# Editing a minibinder against PtsN

The binder covered a surface of the PTS IIA-like nitrogen-regulatory protein PtsN from Sebaldella where a helix, bearing both nonpolar and polar side chains, ran beside a patch of loops and strands.

Target sequence: MREIDKDLIFINMNFENKSELFGFIADELKKRNYVTDTYEEAVNKREEKFPTGFQLKNINIAMPHADPVNSRADKLVVLTLEKPVEFQNAEDKGMIGVNIVFGLVFHNRDKHIDYLMRLSNLIQDSGKLEKIKKSVTKDEIYDLLDETFK

Starting 66-residue minibinder: LGISLKEAEKIHDEFLEALENTDEKRTRELIKYVKDNYGDKVVNLMKLIVFYEDGEPFEKFIKFQR

Predicted complex (target, then binder):
């Protein structure tokens, strides 16, 4: 599970807006050398042009990402949010309060479809999303992701 | 999901080609094909892959799906 890294799982985070959230994600990825210095600007620009929020059954998520040129590794960042953070809905641009953020960091184009298939299984399973949202430790989320992505 | 990685990659290539050419009829045919043979969860998978790769094709996918 090279893409699933417990150190990139953050529980019950609080941010005032998505830009603050992107800054946090970028700093955590940059200090681990998983992204270039261009990542924070790129993900903010991508999100403004093509929003990544999704309104699902019981949980709203966002999947912010930037072009692979800004990435040095294949990683998934998971944030659960204590209070919702506003994102635009990817399908209609309406504002939604997001509960879980899956930061997508893909460097290797040959692997991203396989990973997105596994992510699709996860996000279409409302029970698993509820479990992630209710998790109180990183280990709970890591174990669920490790099993789902295995 | 009931679809192999290789099948998903192939179908995604067909979606991308149709969307790049703004081919509404072909896109609708592909959506129906995937729904009939694999189900709605795989239609959602195709949408996710398109969403990840490029925002303009994703907007077309949403438009043509309706």

Binder helix 3 lay across the site, helix 1 met target I113 and M117, and helix 4 reached target F50 and E91. All structures and binding effects here were computed and would need to be confirmed by experiment. Each round edited the template, the best design up to that point.

## Round 1: L1Q+E9K

L1Q+E9K scored above the starting design and became the template. At the binder's N terminus, L1 had touched target M117 and N121, whereas Q1 found no stable partner. In helix 1, K9 lay against target I113 as E9 had. These contacts did not explain the gain.

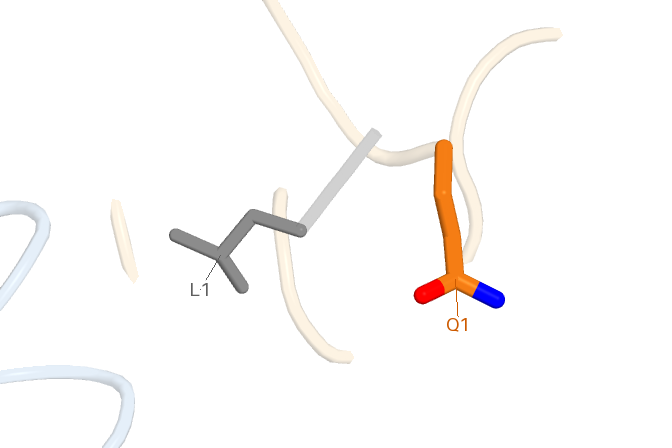
L1Q, with the old binder laid onto the new pose and no target residue near enough to draw; close-ups show old side chains gray, new ones orange and target residues blue. Throughout, dashed lines are the polar contacts of just the one model drawn; the text goes by what most predictions agree on, which may be fewer bonds.

## Round 2: I49L

I49L ranked far lower than the template. In helix 3, I49 had rested against target I113 and L116. Leucine kept L116 but met F106 and Y115 as the binder shifted, and binder K41 and N44 lost their hydrogen bonds to target Q124. Moving a side-chain branch may have altered how the helix sat.

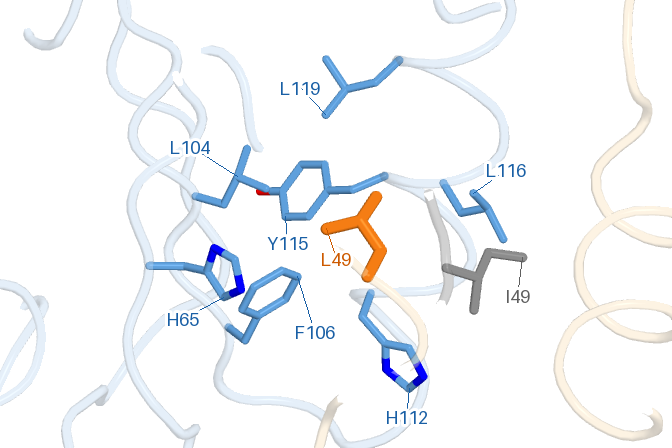
I49L with target F106, Y115 and L116.

## Round 3: L48F+Y52L+G55R

L48F+Y52L+G55R was predicted to be damaging. In helix 3, the bulkier F48 traded target L116 for L119, while L52 lost tyrosine's contacts with target H65 and H112. R55 in helix 4 leaned on target F50. Removing the tyrosine ring was a plausible cost, though not an isolated one.

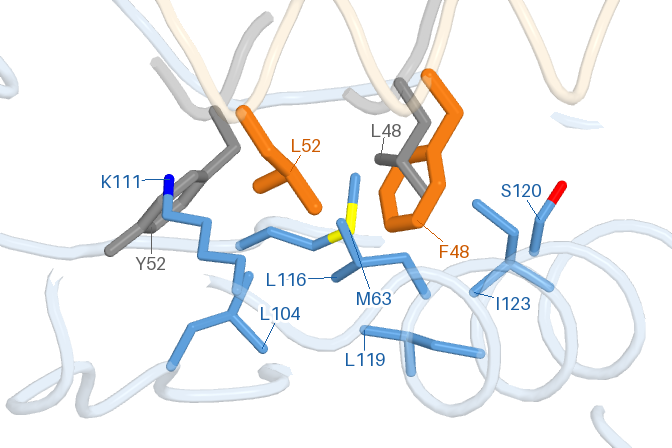
Y52L and L48F with target M63, L104, L116 and L119.

## Round 4: F51M+E59K+I62M

F51M+E59K+I62M was predicted to be tolerated, scoring level with the template, which was retained. In helix 3, M51 kept phenylalanine's contacts with target T52, F54 and H65 but lost M63. In helix 4, K59 gave up the salt bridge to target K93, and M62 still touched target E91. That bridge therefore seemed dispensable.

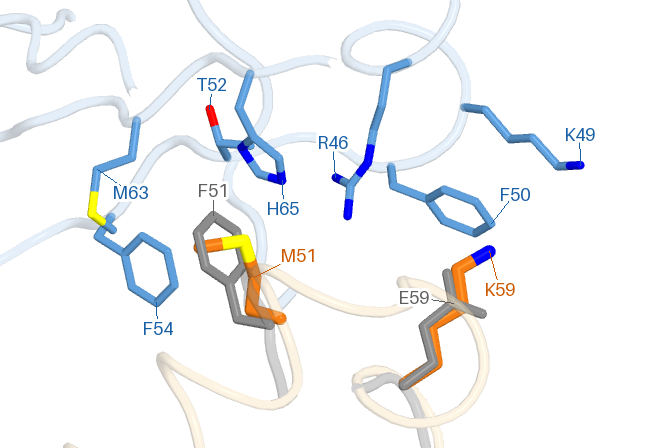
F51M and E59K with target F50, T52, F54, M63 and H65.

## Round 5: K9R+F51Y+F58M

Predicted affinity was much lower for K9R+F51Y+F58M. R9 added a hydrogen bond to the backbone of target D110. Y51 left target F54, M63 and H65 and bonded to the backbone of F50 and P51, while M58 in helix 4 lost phenylalanine's hold on target F54 and A90. New polar bonds apparently could not replace the nonpolar packing.

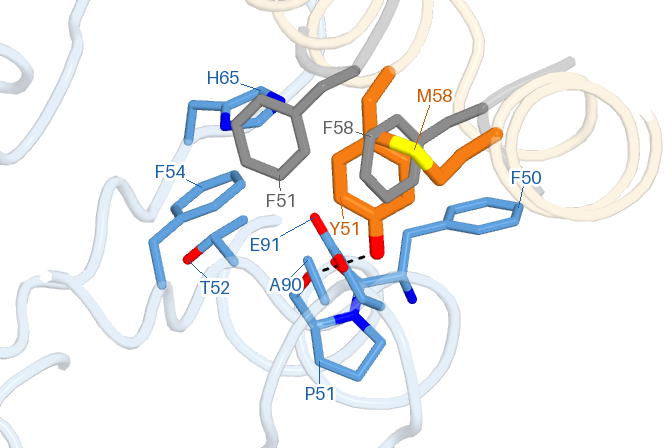
F51Y and F58M with target F50, P51, F54 and A90.

## Round 6: E53I

E53I ranked about level with the template and was not kept. At the end of helix 3, isoleucine still touched target H112 but could not form glutamate's hydrogen bond to it, suggesting that the bond added little.

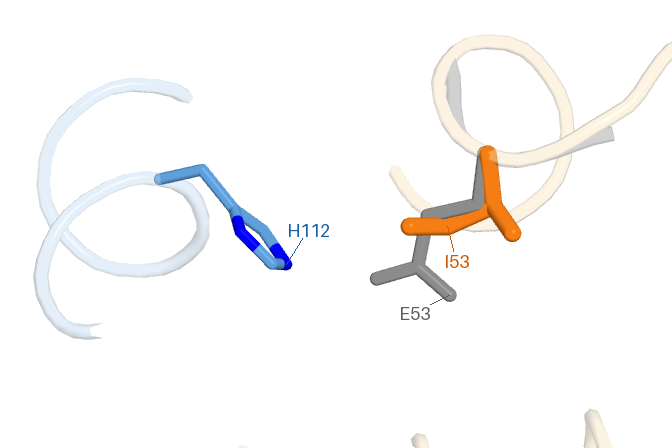
E53I with target H112.

## Round 7: L48I+I49L

L48I+I49L was expected to be a much weaker binder. L48 had contacted target M63, L116, S120 and I123; I48 kept only M63 and moved toward T52, F54 and A90. L49 exchanged target I113 for Y115. As in round 2, the binder slid and lost its bonds to target Q124.

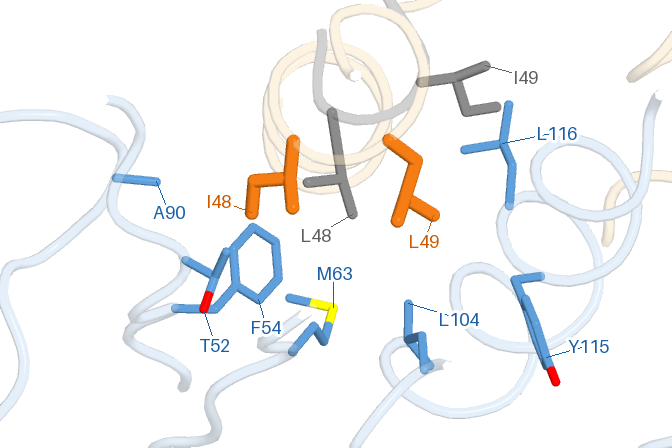
L48I and I49L with target F54, M63, Y115 and L116, the old binder laid onto the new pose.

## Round 8: K9N+Y52Q+E59K

K9N+Y52Q+E59K scored below the template. N9 stayed against target I113. Q52 preserved the backbone hydrogen bond to target H65 but lost the ring's packing with H65 and H112, and K59 put a positive charge near target K93. Since E59K had appeared in a neutral round, the missing ring was the likelier cause.

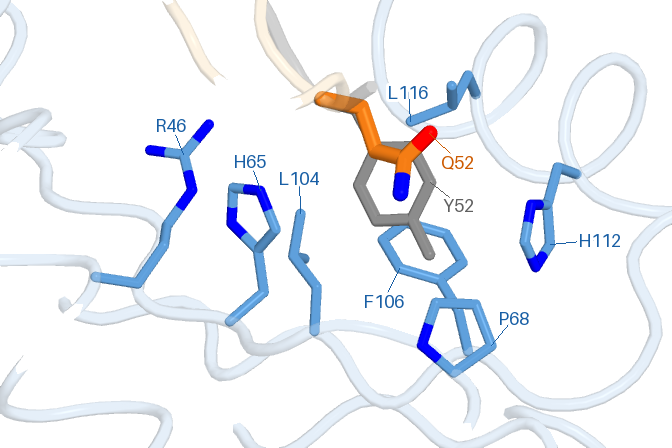
Y52Q with target H65, F106, H112 and L116.

## Round 9: L5I+I49H+E56K

L5I+I49H+E56K ranked far lower, and its placement on the target was too uncertain for new contacts to be read. In the template, L5 in helix 1 had covered target I113, D114 and M117, and E56 in helix 4 had touched target F50. Polar histidine at 49 may have suited target I113 and L116 poorly.

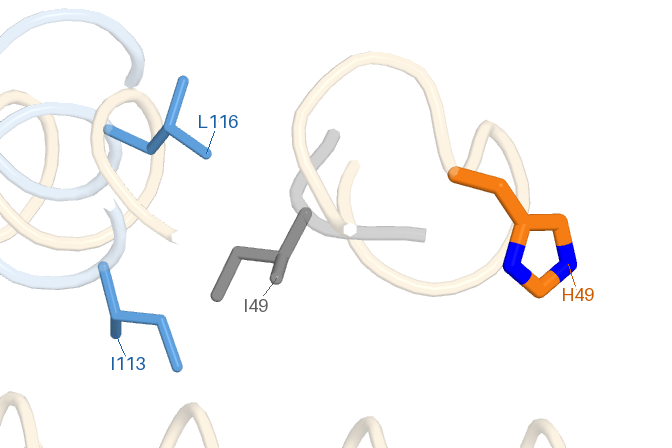
I49H with target I113 and L116, the variant laid onto the earlier design's pose.

## Round 10: A8M

For A8M, predicted affinity was lower. Alanine in helix 1 had only grazed target M117, and methionine made fuller contact. The added contact did not account for the loss, although the gap may have suited a small residue better.

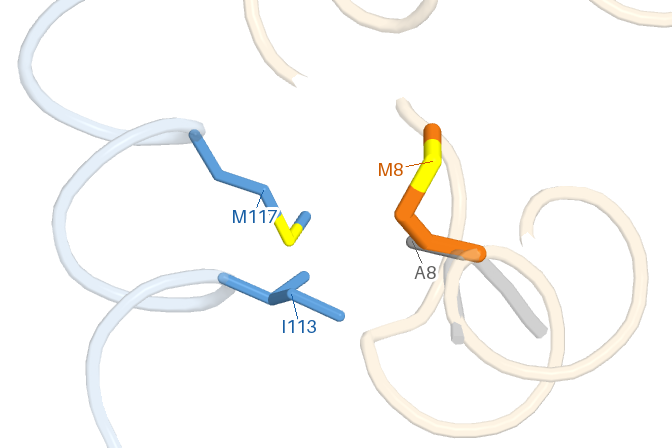
A8M with target I113 and M117.

## Round 11: L5K+F51M

L5K+F51M was predicted to be severely damaging. K5 kept target D114 but lost leucine's contacts with I113 and M117, while M51 lost target M63 and H65. F51M had been tolerated among the edits of round 4, so suspicion fell mainly on placing a charge at the nonpolar position 5.

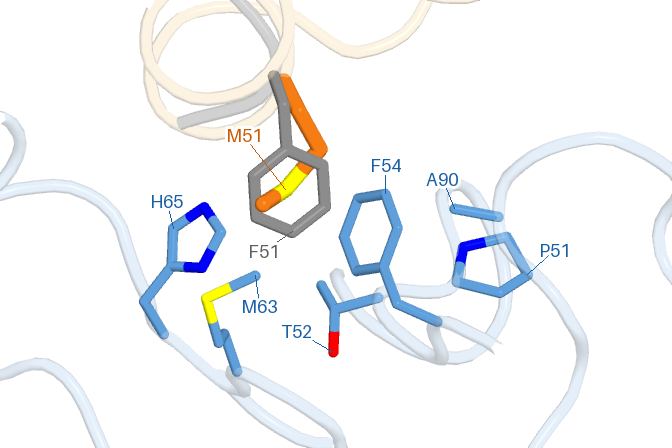
F51M with target T52, F54, M63 and H65.

## Round 12: K9E+E20K+I49L

K9E+E20K+I49L ranked higher and became the template. The restored E9 touched target I113, and position 20 in helix 1 stayed clear of the target. This time L49 held target I113 and L116 without a shift, although binder H12 lost target I113 and binder E53 lost its bond to target H112. The contacts did not explain the gain, but the contrast with round 2 suggested that leucine's effect depended on the accompanying helix 1 charges.

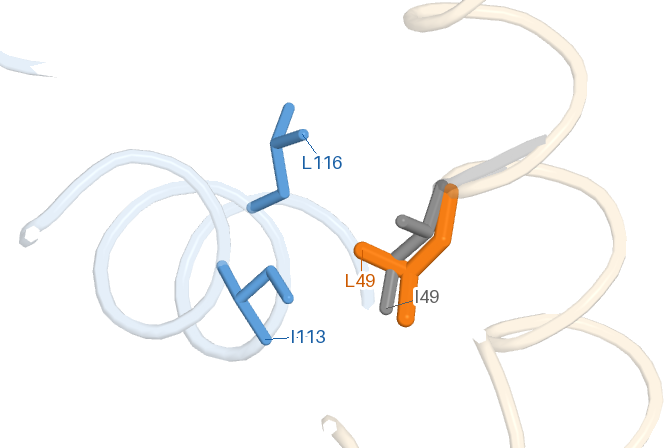
I49L with target I113 and L116.

## Round 13: L45E+L48M+D54N

L45E+L48M+D54N was expected to be a weaker binder. In helix 3, E45 kept target M117 but traded S120 for a hydrogen bond to N121. M48 added target I123 to leucine's contacts, and loop position 54 remained peripheral. Binder K41 lost target Q124. A carboxylate beside the nonpolar M117 may have been unfavorable.

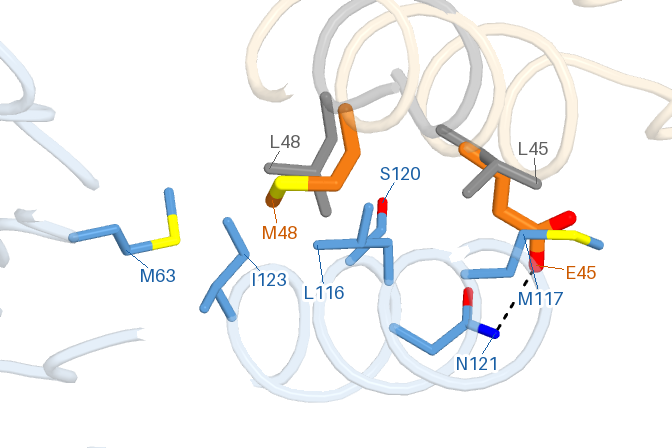
L48M and L45E with target M63, M117, N121 and I123.

## Round 14: Y52R

Y52R scored far below the template. Tyrosine had nestled among target H65, L104, F106, H112 and L116, whereas arginine made no lasting contact, and the binder shifted. This single edit supported the inference from rounds 3 and 8 that the pocket favored an aromatic ring.

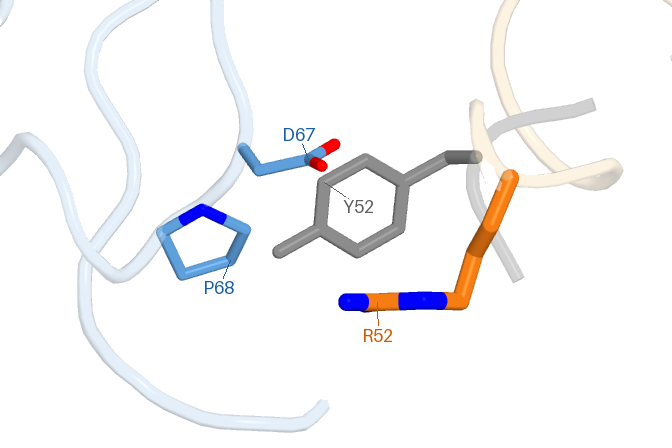
Y52R with target D67 and P68, the old binder laid onto the new pose.

## Round 15: L48I

L48I alone was predicted to be tolerated, with no gain, so leucine stayed. Isoleucine exchanged target M63, L116 and S120 for F54 and I123, apparently finding comparable nonpolar packing.

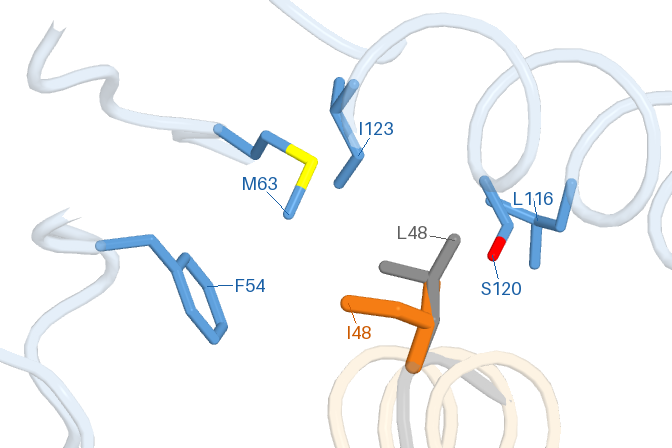
L48I with target F54, M63, L116 and I123.

## Round 16: L48I+D54V

Predicted affinity was far lower for L48I+D54V. The binder shifted, carrying I48 toward target T52 and A90 and pulling L5 off target I113 and D114. D54 had only brushed target R46 and F50, and V54 made no stable contact. Comparison with round 15 implicated D54V, at least alongside I48, perhaps because aspartate helped shape the loop.

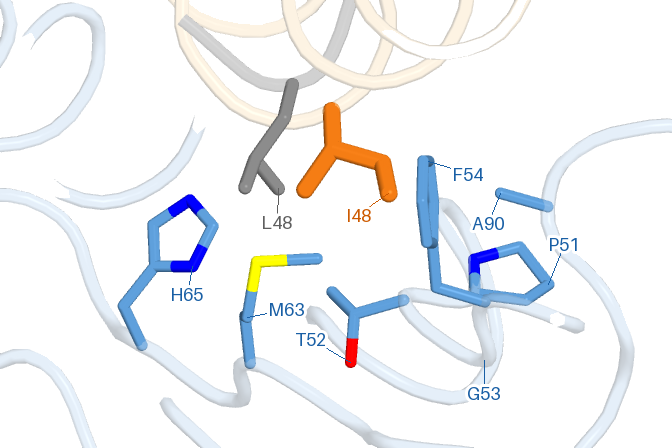
L48I with target T52, F54, M63 and A90, the old binder laid onto the new pose.

## Round 17: P57L

P57L was predicted to be advantageous and was carried forward. Neither residue made lasting contact with the target, so the interface offered no explanation. Replacing proline, which lacks a backbone NH, may have favored the local structure of helix 4.

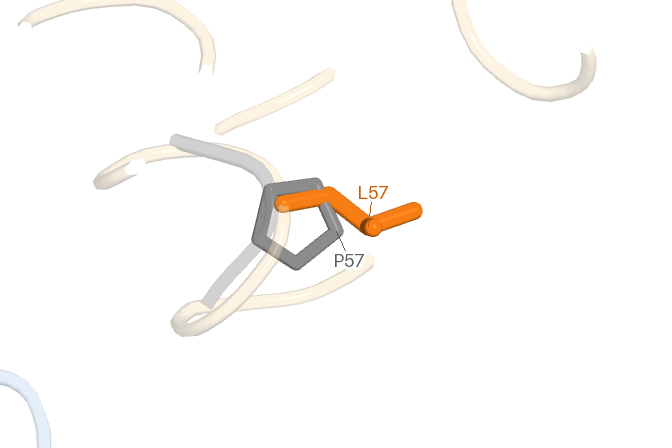
P57L, with no target residue near enough to draw.

## Round 18: L45I+E56R

L45I+E56R scored about the same as the template and was not adopted. I45 kept target M117 and S120, and R56 touched target F50 as glutamate had. Binder Q1 lost the contacts it had by then made with target M117 and N121, and L5 lost M117, at no evident net cost.

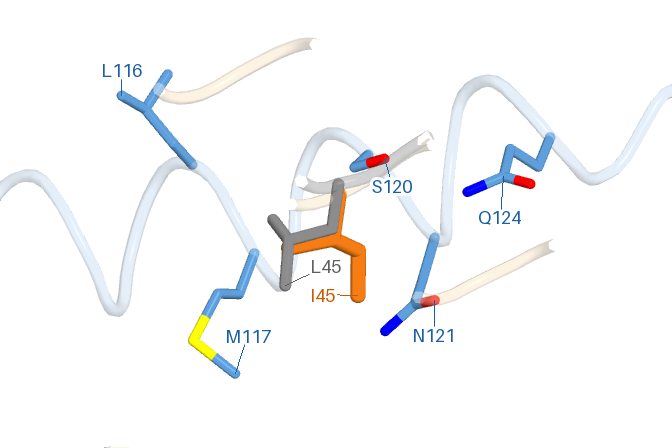
L45I with target M117, S120 and N121.

## What this target wants from a binder

The best design came from round 17. It carried L1Q+E20K+I49L+P57L, ranked far higher than the start and had a confidently predicted interface.

Final sequence: QGISLKEAEKIHDEFLEALKNTDEKRTRELIKYVKDNYGDKVVNLMKLLVFYEDGELFEKFIKFQR

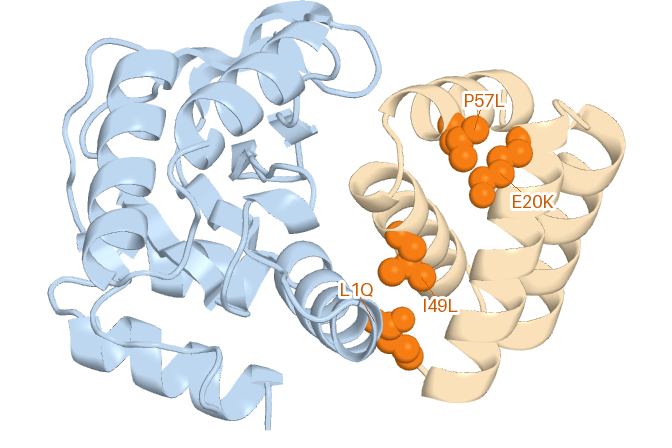
The final complex, with the target pale blue, the binder pale orange and side chains that differ from the start as orange spheres.

The predictions favored a nonpolar core on binder helix 3. They preferred tyrosine at 52, among target H65, F106, H112 and L116, and phenylalanine or possibly methionine at 51, against target F54. Leucine or isoleucine suited 45, 48 and 49 along the target helix, though the choice at 48 and 49 depended on the rest of the sequence. Binder L5 and a small A8 covered target M117, F58 met target F54 and A90, and K41 and N44 bonded to target Q124.

Edge positions 53, 56, 59 and 62 appeared more permissive, and leucine was preferred to proline at 57. The predictions argued against replacing Y52 or enlarging A8 and, less directly, against charges at 5 or 45, histidine at 49, F51Y paired with F58M, and valine at 54. Every variant that slid the binder away from its bonds to target Q124 ranked far lower.